A nanobody against a RelE/ParE family toxin

We begin with a 120-residue nanobody that lays its three binding loops across a helical surface and a neighbouring strand of its target, a type II toxin-antitoxin system RelE/ParE family toxin from Chloroflexota. Every structure and every effect on binding here is a computed prediction, not a measurement.

The target sequence: MYQLKLTSRAQRQLDKLPAEDLGRIVAALQQLGGNPRPSGAKKLRGSIYRIRVGDWRIIYAVLDKDNLIIVGKIARRSKDTYDRMKDLF

The starting nanobody: QLQLVESGGGLVQPGGSLRLSCEASGFTFYSIIEGWYRQAPGKQRELVAYITRYGETYYADSVKGRFTISRDNAKNTVYLQMNSLRPEDTAIYYCAKFIFHKDGGFRSYWGKGTPVTVSS

Predicted starting complex, target first:
Amino acid sequence: MYQLKLTSRAQRQLDKLPAEDLGRIVAALQQLGGNPRPSGAKKLRGSIYRIRVGDWRIIYAVLDKDNLIIVGKIARRSKDTYDRMKDLF
Amino acid sequence: QLQLVESGGGLVQPGGSLRLSCEASGFTFYSIIEGWYRQAPGKQRELVAYITRYGETYYADSVKGRFTISRDNAKNTVYLQMNSLRPEDTAIYYCAKFIFHKDGGFRSYWGKGTPVTVSS
Repeated sequence: MYQLKLTSRAQRQLDKLPAEDLGRIVAALQQLGGNPRPSGAKKLRGSIYRIRVGDWRIIYAVLDKDNLIIVGKIARRSKDTYDRMKDLF
Repeated sequence: QLQLVESGGGLVQPGGSLRLSCEASGFTFYSIIEGWYRQAPGKQRELVAYITRYGETYYADSVKGRFTISRDNAKNTVYLQMNSLRPEDTAIYYCAKFIFHKDGGFRSYWGKGTPVTVSS
């Protein structure tokens, strides 16, 4: 089991999700702890991955040596094009 | 010690009602969501209802209109009012809290479950 942490940005994004989407995102986050590279995960760069949950994207880093996942962003697909990955972590 | 304790389960006839309670103790962090899940024999655990930290509610389609989630923050208790119960509602009902810790850690906490049987 990997430990899961959210950056301040990701925490704010999760906190502001519509109630109808929040449960699915929470379930996806829990599943990452048991399987950090699930089917459908896309490796973006280095240790950084993306998964899709409906219209939402979760961008996270997997730090295998620390048994740790850091979630950097939770956003709808269209917002991913405006952020640099370095700013997420 | 962080603890969630469910109560209020039991045997009820179809069309009957039950009110489940989940009392939380030892929690000093706010929950992102808290709510109820259930698991019937031979099935995967499924979401029933949750309430957000802002008081918004969500219900699974199978229980909409029959179940109502509510929260009493003064008593650290979350309730599930279950009306018009059906045999398909038979399951072990678990309460859960999903919480951010000070260090950014995201963790879930679960009760031991309270069984509900809907049968004539």

Residues are numbered sequentially along each chain, without an antibody numbering scheme. In CDR1, Ile32 and Ile33 rest on a hydrophobic patch formed by the target's Leu14, Leu22 and Val26. CDR2 gathers around target Ala19 and reaches Asp15 with Arg53 and Tyr54. In CDR3, Gly104 and Phe106 make backbone hydrogen bonds to the target's strand at Leu6 and Leu4, while Phe100 lies against target Leu6, Gln11 and Leu14, and Ser108 hydrogen bonds to target Gln30. Each variant is built on the best design so far and compared with it.

1. Our first mutation, Gly105→Leu in CDR3, is expected to help. Glycine only grazes the target's Leu4 and Lys5, whereas leucine lies against Gln3 and Lys5. Both have polar tips but carbon-rich stems, so the gain may come from covering those stems beside the paired backbones. We carry Leu105 forward.

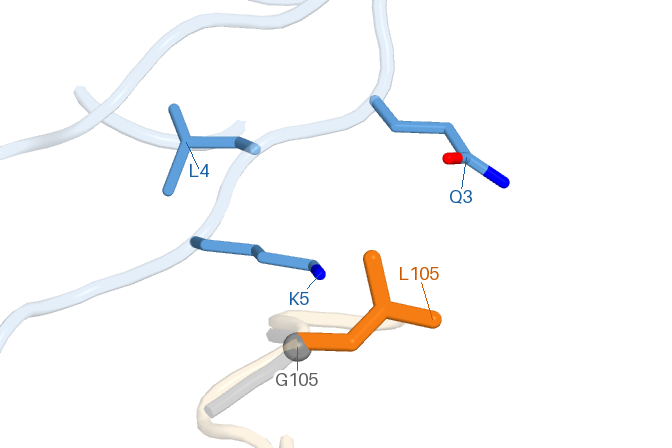
Gly105→Leu, with the old residue in gray, the new one in orange and target Gln3, Leu4 and Lys5 in blue. Each close-up shows one of several predicted models, with close polar atoms joined by dashes; the text goes by what most predictions agree on, which may be fewer bonds.

2. Further along CDR3, Ser108→Gly leaves predicted affinity about where it was. The hydrogen bond to target Gln30 disappears, and glycine makes no lasting contact in its place. That bond seems to be worth little, perhaps because water can satisfy the same groups. We keep serine.

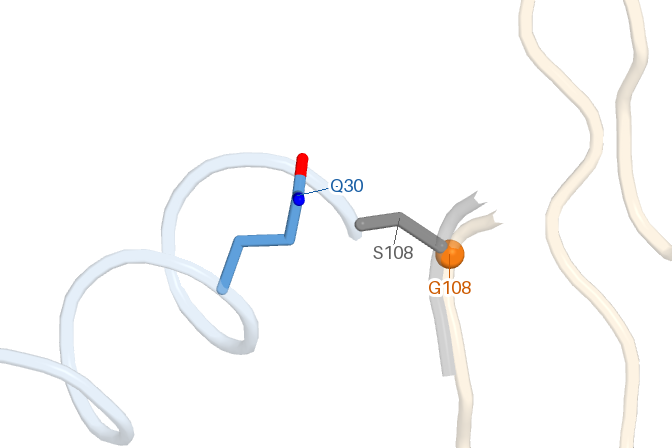
Ser108→Gly beside target Gln30.

3. At the same position, Ser108→Asn gives a poorer predicted binder. Asparagine only brushes target Gln30, and the binder's Phe106 loses contact with target Leu29. Since glycine gives up the hydrogen bond at no apparent cost, the likelier trouble is that a larger side chain unsettles the nearby packing.

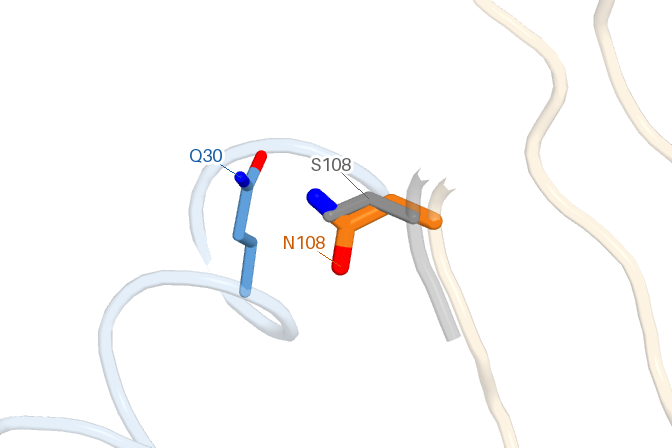
Ser108→Asn, shown with target Gln30.

4. In CDR1, Tyr30→Phe makes no appreciable difference to the calculation. Neither ring has a sustained contact with the target, so removing the hydroxyl presumably changes little at the interface. Tyrosine stays.

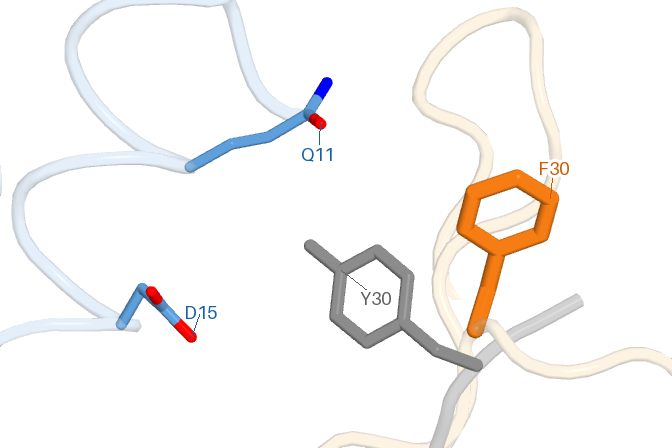
Tyr30→Phe, with target Gln11 and Asp15 in view.

5. The same exchange in CDR2, Tyr54→Phe, is also predicted to be neutral. In the best design so far, the tyrosine only skims target Asp15, although it forms a hydrogen bond there in the starting model. Phenylalanine rests against that aspartate, and the hydroxyl appears dispensable. The mutation is not retained.

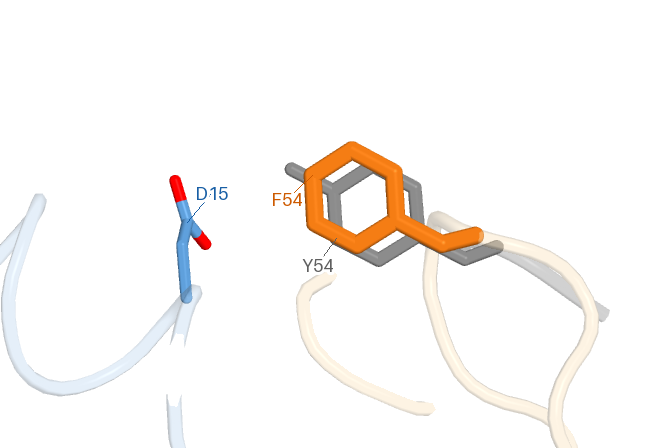
Tyr54→Phe next to target Asp15.

6. Next door, Arg53→Asn is predicted to destabilize the complex. Arginine forms a salt bridge with target Asp15, while the shorter, uncharged asparagine finds no consistent partner. Losing that charge pair is the natural explanation, and we stay with arginine.

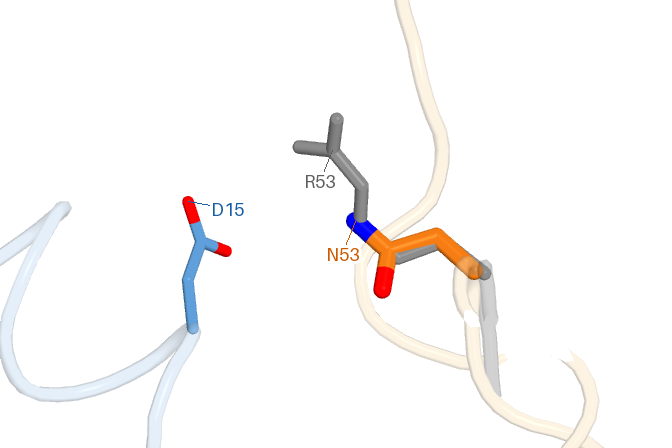
Arg53→Asn and the target's Asp15.

7. Back in CDR3, Gly104→Ile is disfavored by the calculation. The backbone hydrogen bond to target Leu6 survives, isoleucine adds contact with target Lys5, and the binder's Asp103 gains a backbone hydrogen bond to target Gln11. These contacts don't explain the decline. One possibility is that the loop needs a backbone shape that comes easily to glycine but strains a beta-branched residue.

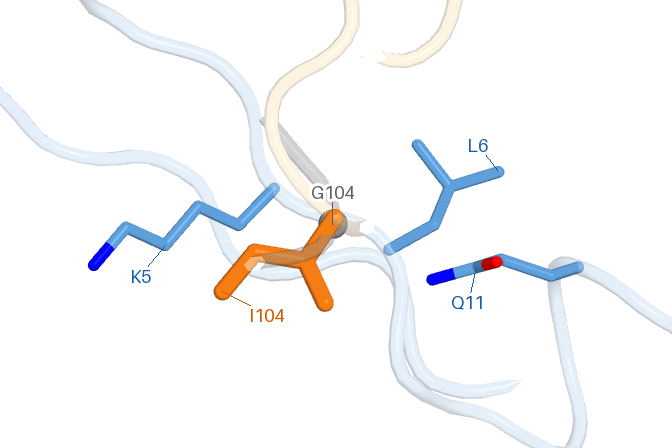
Gly104→Ile alongside target Lys5, Leu6 and Gln11.

8. With Thr52→Leu in CDR2, predicted affinity falls. Leucine touches target Ala19 and Leu22, just as threonine does, but the binder's Arg53 loses its salt bridge to target Asp15. The extra bulk may shift the loop, so that the price is paid at the neighbouring residue. We keep threonine.

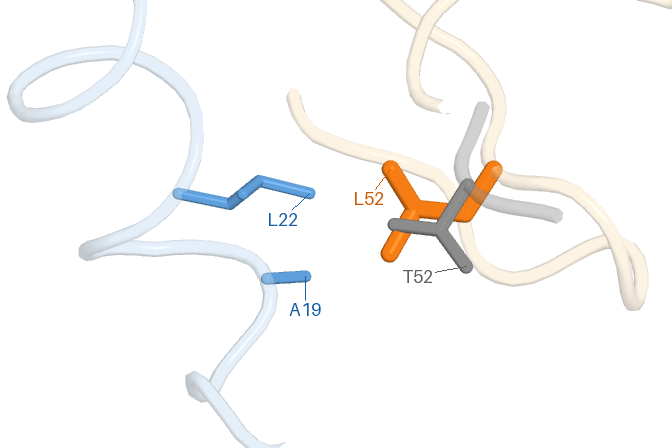
Thr52→Leu against target Ala19 and Leu22.

9. Shortening an acidic side chain in CDR2, Glu56→Asp, has little predicted effect. Glutamate leans on target Ala19, and aspartate scarcely reaches it. Alanine offers no charge to pair with, so this is probably a minor contact. Glutamate remains.

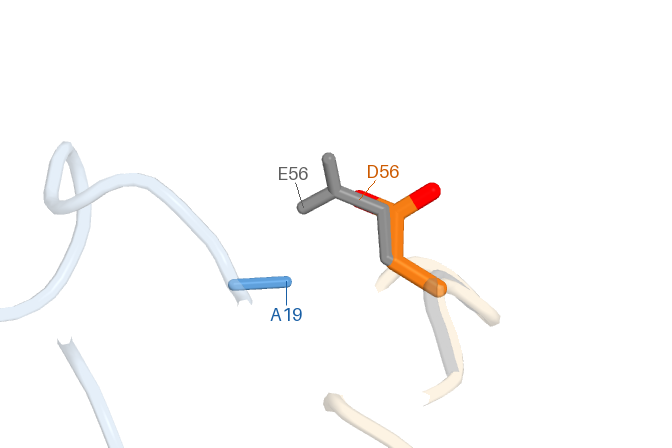
Glu56→Asp near target Ala19.

10. We return to CDR3 with Ser108→Arg, which is expected to hurt a great deal. Arginine presses against target Gln30 without making serine's hydrogen bond. That change alone doesn't account for so large a drop, but the series suggests limited room: glycine is tolerated, asparagine costs something, and arginine costs much more.

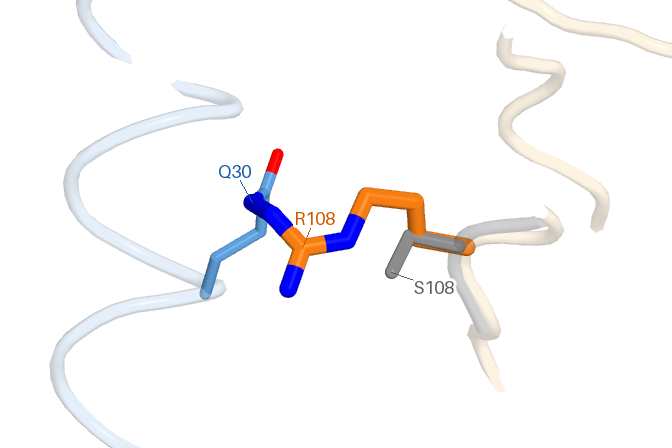
Ser108→Arg at target Gln30.

11. In CDR1, Ile33→Leu yields a comparable predicted binder. Isoleucine touches target Leu22 and Val26; leucine keeps only Leu22, while the binder's Arg53 adds packing against target Asp15. This hydrophobic patch seems to tolerate a change in branching. We retain isoleucine.

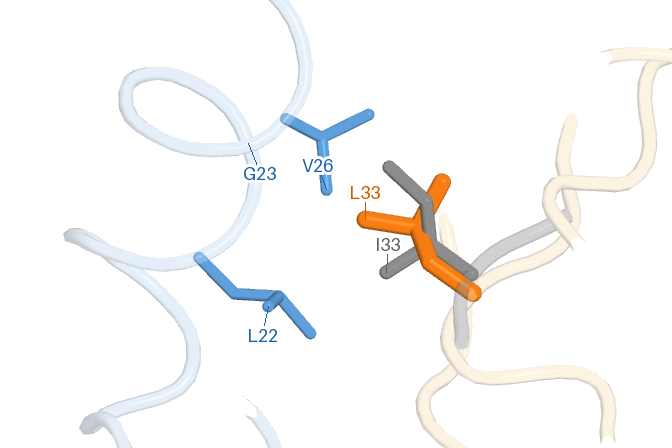
Ile33→Leu facing target Leu22, Gly23 and Val26.

12. A longer side chain there, Ile33→Met, again leaves predicted affinity level. Methionine spans target Leu22, Gly23 and Val26, and the binder's Ile32 picks up contact with target Asp15. Touching more of the target brings no evident reward, perhaps because isoleucine already covers the useful surface. The best design so far is unchanged.

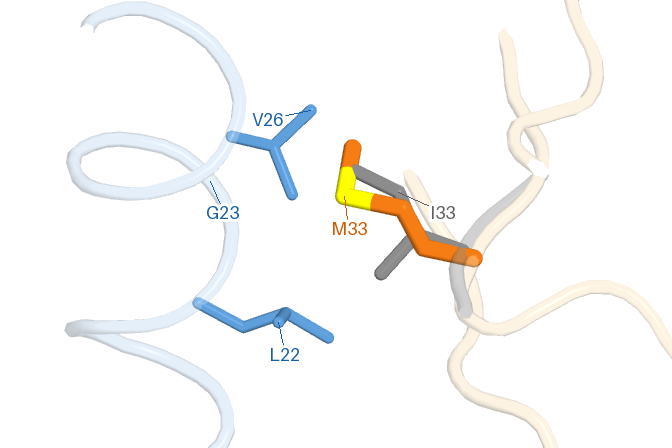
Ile33→Met with target Leu22, Gly23 and Val26.

13. In CDR2, Arg53→His lowers predicted affinity. Histidine is shorter than arginine and mostly uncharged at neutral pH, and it holds no stable contact in place of the salt bridge to target Asp15. Together with the asparagine variant, this points to a need for reach, positive charge or both.

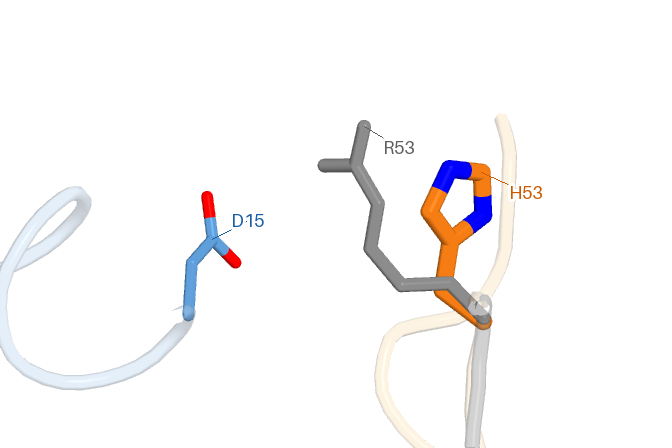
Arg53→His, shown with target Asp15.

14. The calculation is indifferent to Thr57→Ile, also in CDR2. Threonine makes only glancing contact with target Ala19, and isoleucine has none that persists. The added hydrophobic surface apparently has nothing to cover, and threonine stays.

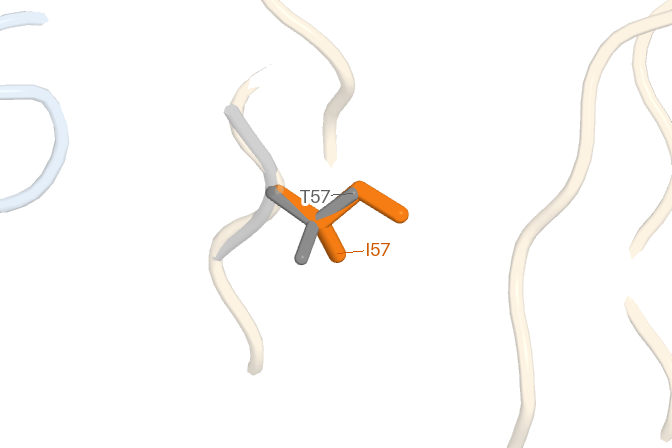
Thr57→Ile, with no target residue close enough to be drawn.

15. In CDR3, Phe100→Val is predicted to stabilize the complex. Phenylalanine contacts target Leu6, Gln11 and Leu14, whereas valine touches only Gln11, so the contacts alone don't explain the gain. The ring may be an awkward fit, or a small beta-branched residue may better support the loop's shape. We carry Val100 forward along with Leu105.

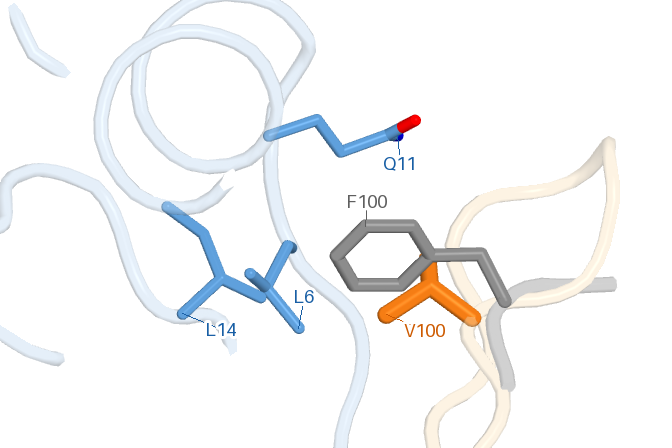
Phe100→Val among target Leu6, Gln11 and Leu14.

16. From that design, Val100→Thr is expected neither to help nor to hurt. Threonine has nearly valine's shape and keeps the contact with target Gln11. Elsewhere, the binder's Phe106 gains packing with target Leu6, and its Tyr54 loses packing with target Asp15. Size and shape seem to matter more here than strict hydrophobicity. We keep valine.

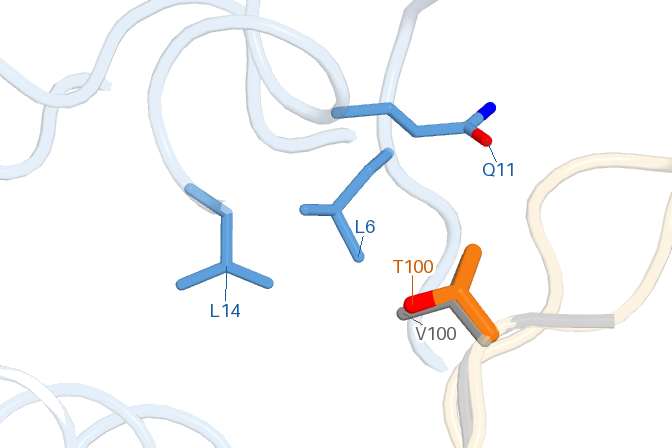
Val100→Thr with target Leu6, Gln11 and Leu14.

17. Thr57→Ile comes up again, now in the design carrying Val100, and predicted affinity holds steady. Neither residue maintains contact with the target, which again suggests that this position lies outside the working interface. The mutation is not kept.

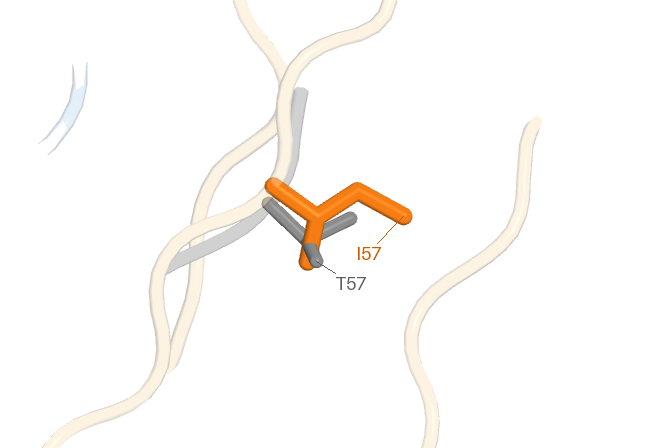
Thr57→Ile in the Val100 design, with no target residue near enough to show.

The best design overall carries Gly105→Leu and Phe100→Val. Each is favored at its own step, and together they give a far better predicted binder than the starting nanobody, with a confidently modelled interface.

Its sequence: QLQLVESGGGLVQPGGSLRLSCEASGFTFYSIIEGWYRQAPGKQRELVAYITRYGETYYADSVKGRFTISRDNAKNTVYLQMNSLRPEDTAIYYCAKFIVHKDGLFRSYWGKGTPVTVSS

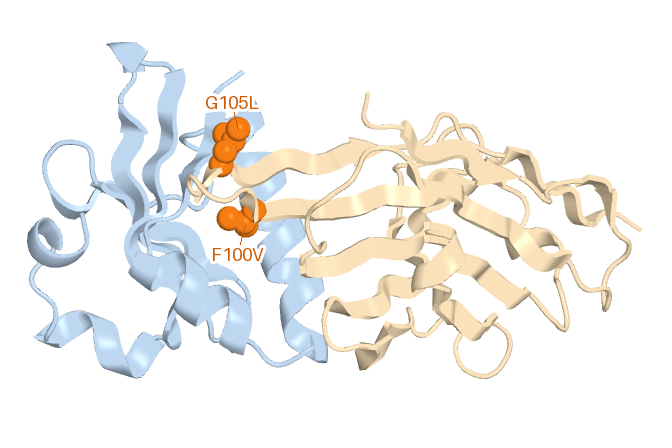
The whole final complex, with the target in pale blue, the binder in pale orange and the side chains of Val100 and Leu105 as orange spheres.

So what does this target want from a binder? Along its strand, the predictions favor a CDR3 that pairs backbone to backbone through Gly104 and Phe106, with a leucine between them covering target Gln3 and Lys5. The ring of Phe106 bridges from target Leu4 to the helix at Val26, Leu29 and Gln30, though no variant tests it. At binder position 100, compact valine is preferred to phenylalanine, and threonine does about as well as valine.

On the helices, the predictions favor a long, positive Arg53 opposite target Asp15, with the modest-sized Thr52 beside it. Isoleucine, leucine and methionine all serve at binder position 33, over target Leu22. The binder's Ile32 and Phe98 add hydrophobic contact, and its Tyr50 hydrogen bonds to the target backbone at Ala19 and Gly23, but these too are untested. The mutations tried at binder positions 30, 54, 56 and 57 make little difference.

The calculations argue against trading the binder's Arg53 for a shorter, neutral residue, and against adding bulk at positions 52, 104 and especially 108, where they favor something as small as serine or glycine.